Reading the interface of a minibinder against a Methanosarcinales toxin

The surface that the binder covers is the face of a beta sheet, with its neighbouring loops, the edge of a helix and the C-terminal tail. It belongs to the cytotoxic translational repressor of a toxin-antitoxin stability system from Methanosarcinales.

Target sequence: MSYDVLIERNAIREIKKFPKHDIQRIKETLKKLPDFPTGLDVKKLAGTRNIYRVRAGDYRILVELEINTLKVFSVIHRKQAYK

Starting binder, 94 residues: QAERERLIRRARRAFRAFLREFRGSASFSDILDLVNYILKHGSEDARRIARQIEKRIRRLMNGGLSEEEREELIEDIEDYLMLLIYLIRYREAQ

Predicted structure:
């Protein structure tokens, strides 16, 4: 079954700050989320209940899996998270 | 707020030092100090994430790892730090 995908306001704000080329790559990855985890580079974050990391190039998409819903709550460039 | 922003800045500095040191002869003191601070003062969710970071740092310190194994552990630590900063900034009311 496919998931409903909700993108939280914080994640939308983060995505809008990235270069246009990178936004397009992120969007291509987000389009695959209804079929999560199929076709995605996914890692479950141990020590959390239902948080996963999806890779999109140098970006990391953080999602929380709820009943029937994937909530995208953060999108971060791996190198810019600590600058 | 101001206290949470200071903690986020501290976390970023510790992680930058960790990455720089890991590519050379590494000292892990700043990131381990951050972990200890969060274990003492953080929410239960933040403490759980700090323990995952600590576990991986200790594996790196132990040695005997392939280059691929080392890079995987570093990537994990990056992922957990990203989640930790999010928790401090947006989910932890304390």

All structures and binding effects here are computed predictions, and none is measured. Each mutant is built on the incumbent, the best design so far, and compared with it. Edits always refer to the binder.

1. Problem: What does Arg23Ala + Glu78Arg + Met82Lys do? Loop residue Arg23 has no steady contact. On helix 4, Glu78 pairs with target Arg78, and Met82 lies against target Arg60, Ile76, Arg78 and Ala81. Solution: The mutant ranks higher and becomes the incumbent. In a shifted pose, Ala23 meets target Tyr82, binder Arg78 hydrogen-bonds to the backbone of target Arg78, and Lys82 pairs with target Glu14 while retaining Ile76. Lysine offers both a greasy stem and a charged tip, but no edit can be credited alone.

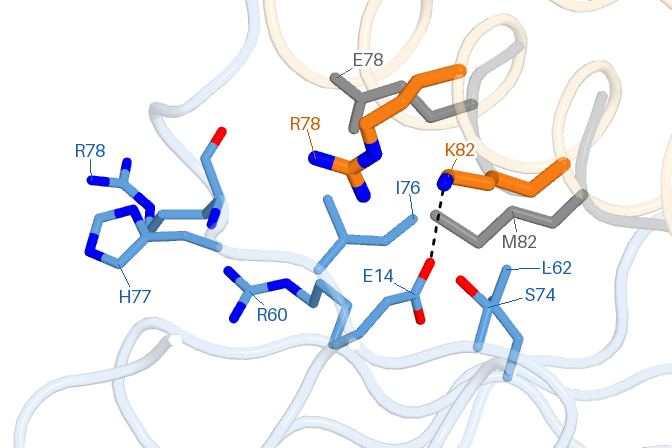
Met82Lys + Glu78Arg near target Glu14, Ile76 and Arg78, with the old binder laid onto the new pose, old side chains gray, new ones orange and target residues blue. These views use one predicted model apiece and draw its polar contacts as dashes; the text follows the consensus of the predictions, so the two can differ.

2. Problem: Glu75, on helix 4, forms a salt bridge with target Arg60. How does Glu75Leu fare? Solution: It is predicted to be deleterious and is dropped. Leucine only grazes target Arg78, and binder Glu72 loses its bridges to target Lys43 and Arg53. Charge pairing is probably surrendered for too little packing.

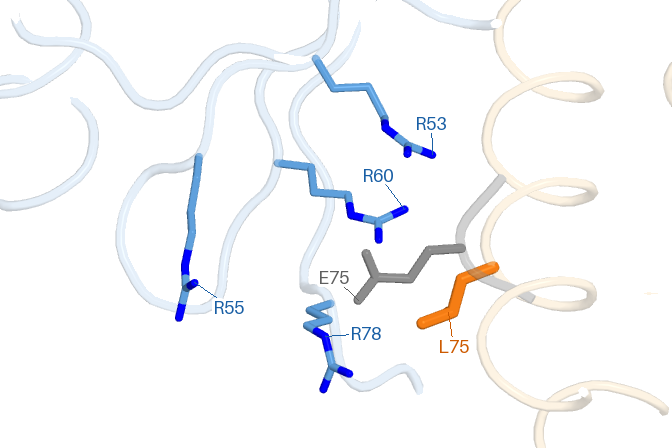
Glu75Leu beside target Arg60 and Arg78.

3. Problem: Late in helix 4, Tyr86 rests on target Glu8, Glu64 and Phe73 and hydrogen-bonds to Glu64, which also pairs with binder Arg91. What follows from Tyr86Thr + Arg91Ile? Solution: A far weaker binder is expected, so the incumbent stays. The pose moves, and neither replacement holds a contact. Both seem too short to reach the old partners.

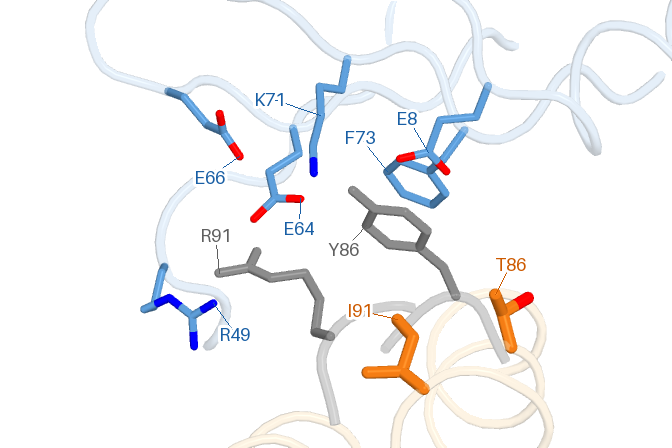
Tyr86Thr + Arg91Ile with target Glu8, Glu64 and Phe73.

4. Problem: Binder Glu75 pairs with target Arg60, and binder Asp76 with target Lys43 and Arg53. What about Glu75Trp + Asp76Glu? Solution: This mutant ranks far lower and is discarded. Tryptophan lies against target Arg60 and Arg78, while Glu76 keeps only Lys43. The added packing apparently cannot repay the lost salt bridges.

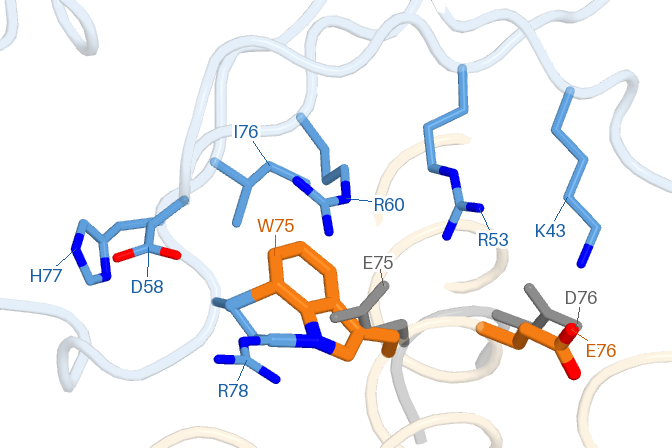
Glu75Trp + Asp76Glu among target Lys43, Arg53, Arg60 and Arg78.

5. Problem: Arg48, on helix 3, skims target Gly47, while Glu75 and Arg91 pair with target Arg60 and Glu64. Where does Arg48Gln + Glu75His + Arg91Phe rank? Solution: Far lower, leaving the incumbent in place. Gln48 still skims Gly47, histidine hydrogen-bonds to the backbone of target Arg78, and phenylalanine finds no partner. Binder Glu71 and Glu72 also lose salt bridges, suggesting a broad loss of charge pairing.

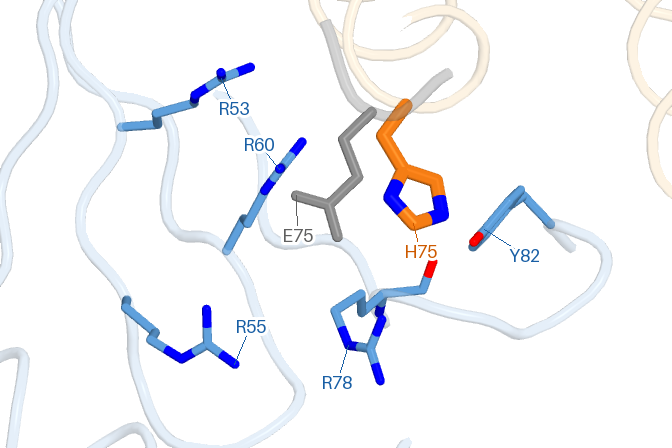
Glu75His near target Arg60 and Arg78.

6. Problem: Loop residue Arg20 has no steady partner, Glu72 pairs with target Lys43, Arg53 and Arg55, and Lys82 with target Glu14. What is the effect of Arg20Tyr + Glu72Arg + Lys82Arg? Solution: The set is predicted to be strongly deleterious and is rejected. Tyr20 and Arg72 make no steady contact. Arg82 keeps target Glu14 and Ile76 but leaves Leu62 and Ser74. Reversing a charge beside a basic patch is a plausible cause, though untested alone.

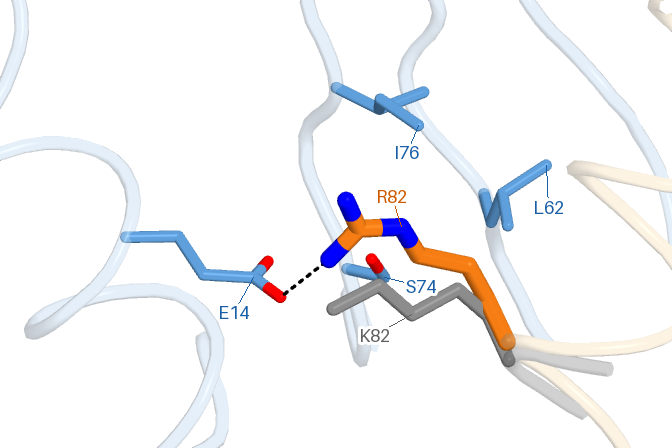
Lys82Arg with target Glu14, Leu62, Ser74 and Ile76.

7. Problem: Loop residue Leu19 touches target Ala81, while Asp79, on helix 4, pairs with target Arg53 and abuts Leu62. How does Leu19Ser + Asp79Ile compare? Solution: The mutant is expected to be a stronger binder, and both edits are carried forward. Serine keeps Ala81, and isoleucine nestles against target Leu45, Arg53 and Leu62. Hydrocarbon probably suits those leucines better than a carboxylate does, although the serine may also contribute.

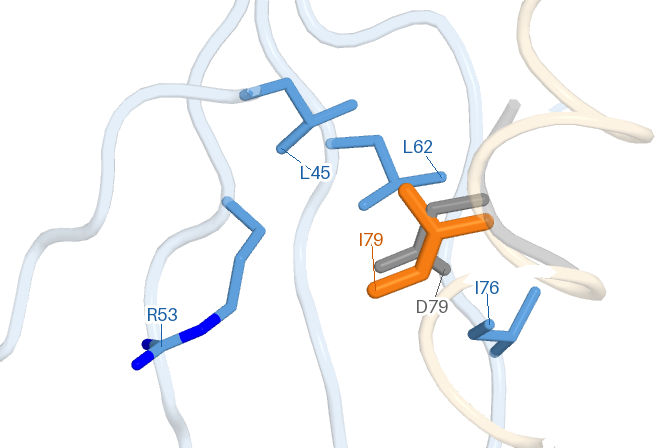
Asp79Ile against target Leu45, Arg53 and Leu62.

8. Problem: Binder Glu75 now lies along target Arg60 as well as pairing with it. What does Glu75Leu do in this setting? Solution: It is predicted to be beneficial and joins the incumbent. Leucine settles against target Arg78, and binder Asp76 switches from target Lys43 to Arg53. The same edit ranks lower in mutant 2, so context matters: perhaps the nearby Ile79 lets leucine sit more snugly.

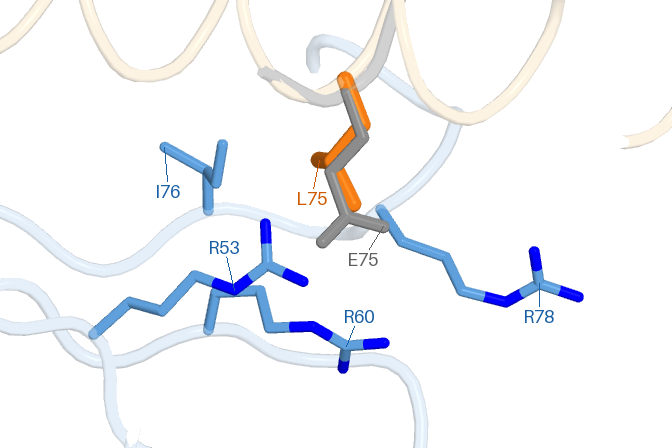
Glu75Leu with target Arg53, Arg60, Ile76 and Arg78.

9. Problem: Binder Arg20 now touches target Lys79, sharing a backbone hydrogen bond and bringing two positive charges close. What comes of Arg20Ala? Solution: The edit is predicted to be neutral and is not kept. Alanine has no steady contact, so relief from repulsion may offset the lost interactions.

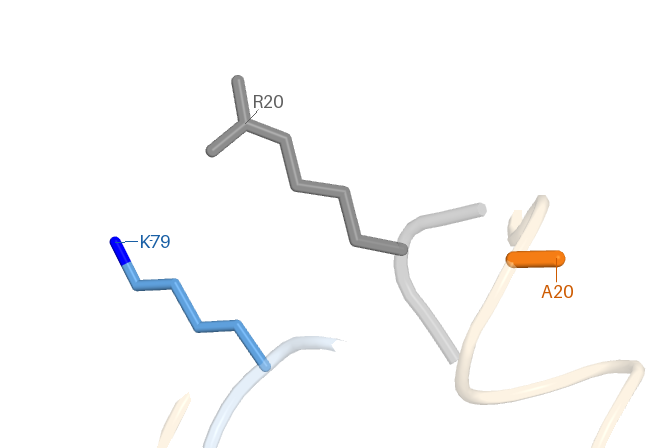
Arg20Ala beside target Lys79.

10. Problem: Loop residue Phe22 brushes target Lys83, and Ile79 contacts target Leu45, Arg53 and Leu62. How does Phe22Tyr + Ile79Val rank? Solution: About level, so the incumbent stands. Tyrosine remains marginal, and valine loses Arg53 but keeps both leucines, which suggests that they are the important partners.

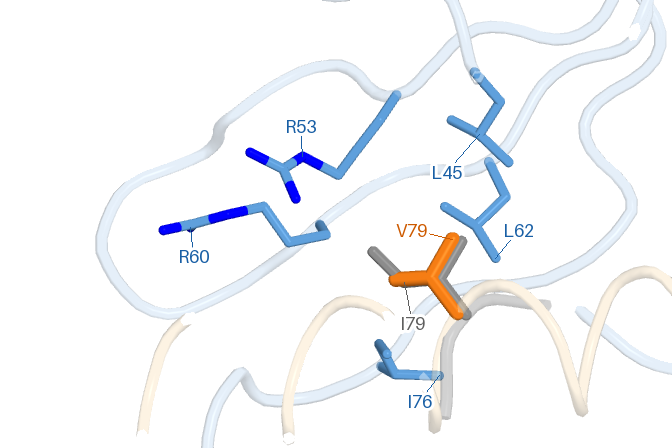
Ile79Val with target Leu45, Arg53 and Leu62.

11. Problem: Binder Ser19, Glu71 and Leu75 contact target Ala81, Lys79 and Arg78, respectively. What happens with Ser19Ile + Glu71Asp + Leu75Lys? Solution: The mutant is expected to be a much weaker binder and is set aside. The pose shifts, and isoleucine adds target Tyr82. However, the shorter Asp71 loses its salt bridge, and Lys75 sits near target Arg78, where repulsion is likely.

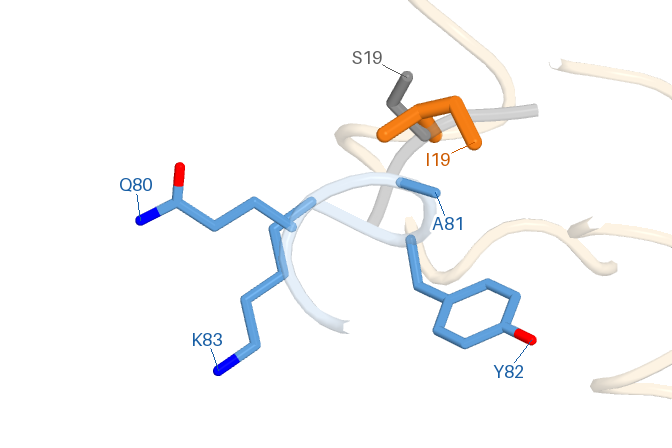
Ser19Ile near target Ala81 and Tyr82, with the old binder laid onto the new pose.

12. Problem: Binder Ser19 touches only target Ala81. What does Ser19Tyr do by itself? Solution: It ranks lower and is dropped. Tyrosine reaches target Gln80 and Ala81 and hydrogen-bonds to the backbone of Lys79, but binder Phe15 loses target Ile76 and Ala81. Bulk here may push neighbouring residues off the target.

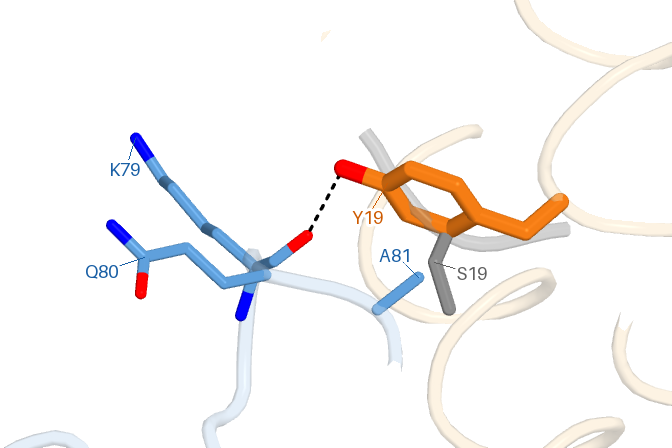
Ser19Tyr with target Lys79, Gln80 and Ala81.

13. Problem: Binder Arg78 hydrogen-bonds to the backbone of target His77, Arg78 and Gln80. Binder Ile79 and Tyr86 lie on the sheet. What is expected of Arg78His + Ile79Gly + Tyr86Ile? Solution: A far weaker binder, which is discarded. The pose changes, histidine and glycine barely reach the target, and Ile86 retains only target Phe73. Three footholds shrink together, and glycine may also loosen the helix.

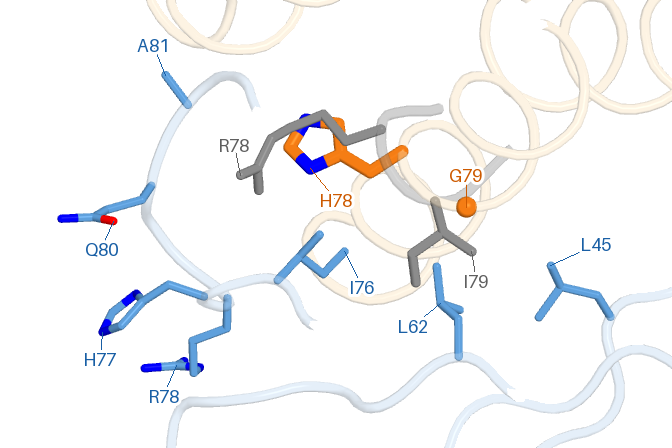
Arg78His + Ile79Gly near target Leu45, Leu62, Ile76 and Gln80.

14. Problem: Phe22 brushes target Lys83, Asp76 pairs with target Arg53, and Tyr80 covers target Leu45 while hydrogen-bonding to the backbone of Ala46. How does Phe22Leu + Asp76Ala + Tyr80Leu fare? Solution: It ranks far below the incumbent and is rejected. Leu22 grazes target Lys79, while binder Ala76 and Leu80 lose steady contact. Those losses on helix 4 are the likely cause.

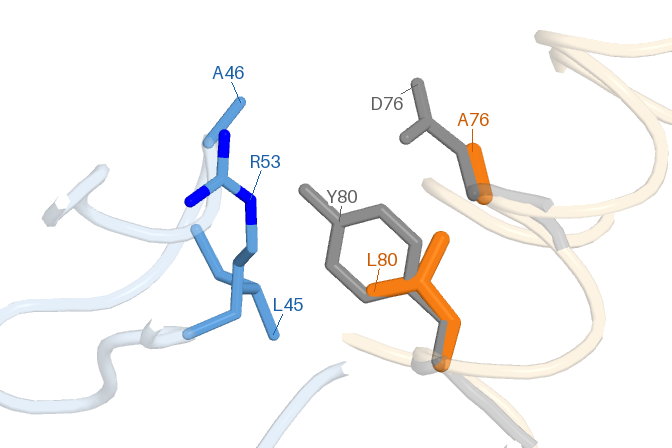
Tyr80Leu + Asp76Ala with target Leu45, Ala46 and Arg53.

15. Problem: Phe15, on helix 1, rests on target Ile76 and Ala81, and Glu72 pairs with target Arg53. What follows from Phe15Gln + Glu72Asn? Solution: The pair is predicted to be deleterious and is not adopted. Neither amide keeps a contact. Losing the hydrophobic ring, the negative charge or both could be responsible.

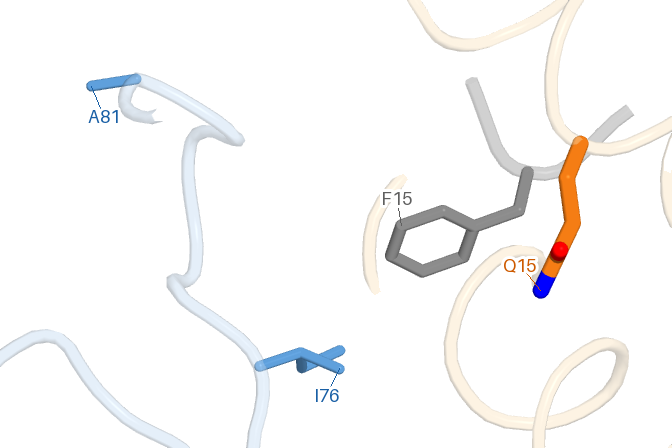
Phe15Gln near target Ile76 and Ala81.

16. Problem: Binder Phe22 only just reaches target Lys83. What does Phe22Leu do alone? Solution: The ranking hardly moves, and the incumbent stays. Leucine has no steady partner, and binder Phe15 loses target Ala81. Position 22 seems peripheral, which points to the other two edits in mutant 14.

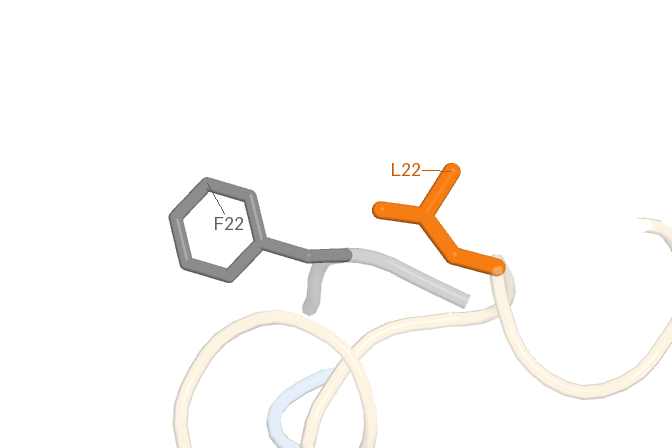
Phe22Leu, with the old binder laid onto the new pose and no target residue close enough to draw.

17. Problem: Ile49, on helix 3, skims target Gly47 and Thr48, while binder Arg78 hydrogen-bonds to the backbone of the target's tail. What about Ile49Val + Arg78Lys? Solution: The pair is predicted to be neutral and is not kept. Valine loses contact, but lysine still bonds to the backbone of target His77 and Arg78. Either long, positive side chain appears to serve.

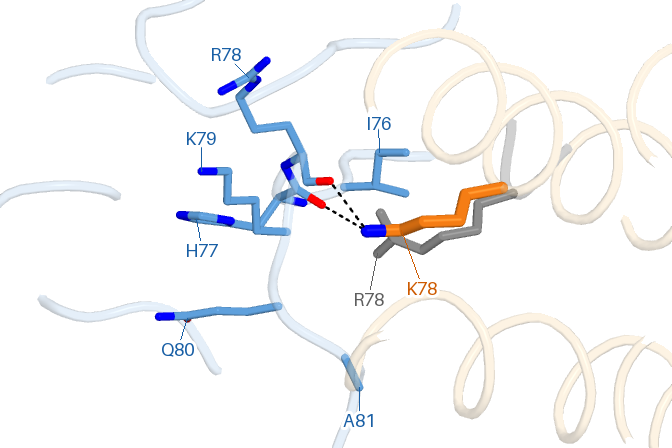
Arg78Lys with target His77, Arg78 and Gln80.

The best design is mutant 8, carrying Leu19Ser + Arg23Ala + Glu75Leu + Glu78Arg + Asp79Ile + Met82Lys. It ranks far higher than the start, and its interface is predicted with confidence.

Final binder: QAERERLIRRARRAFRAFSREFAGSASFSDILDLVNYILKHGSEDARRIARQIEKRIRRLMNGGLSEEEREELILDIRIYLKLLIYLIRYREAQ

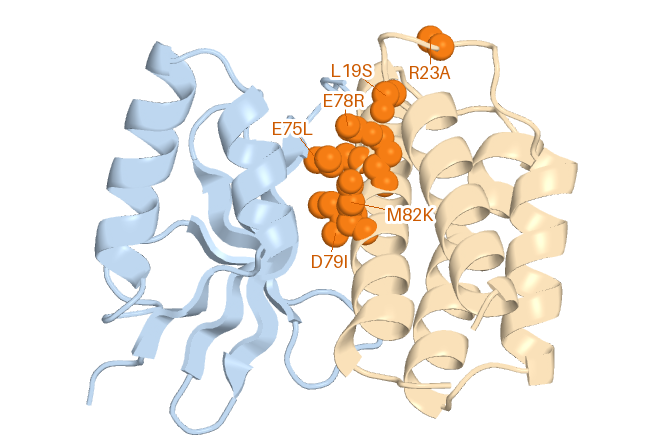
The final complex, with the target pale blue, the binder pale orange and side chains that differ from the start as orange spheres.

What does this target want? The predictions favor an interface carried by helix 4, with isoleucine or valine at binder position 79 against target Leu45 and Leu62. Leucine at 75 is favored in the design that already has Ser19 and Ile79. Arginine or lysine at 78 suits the backbone of the target's tail, and Lys82 suits target Glu14.

Evidence from combined edits also favors keeping the binder's acids at 71, 72 and 76 facing target Lys79 and Arg53, and its Arg91 facing target Glu64. The same goes for binder Phe15, Tyr80 and Tyr86, on target Ile76, Leu45 and Phe73, respectively. Binder positions 20 and 22 look tolerant. The predictions disfavor bulk at 19, positive charge at 72 or 75, and shortening the side chains that anchor helix 4 until they lose their partners.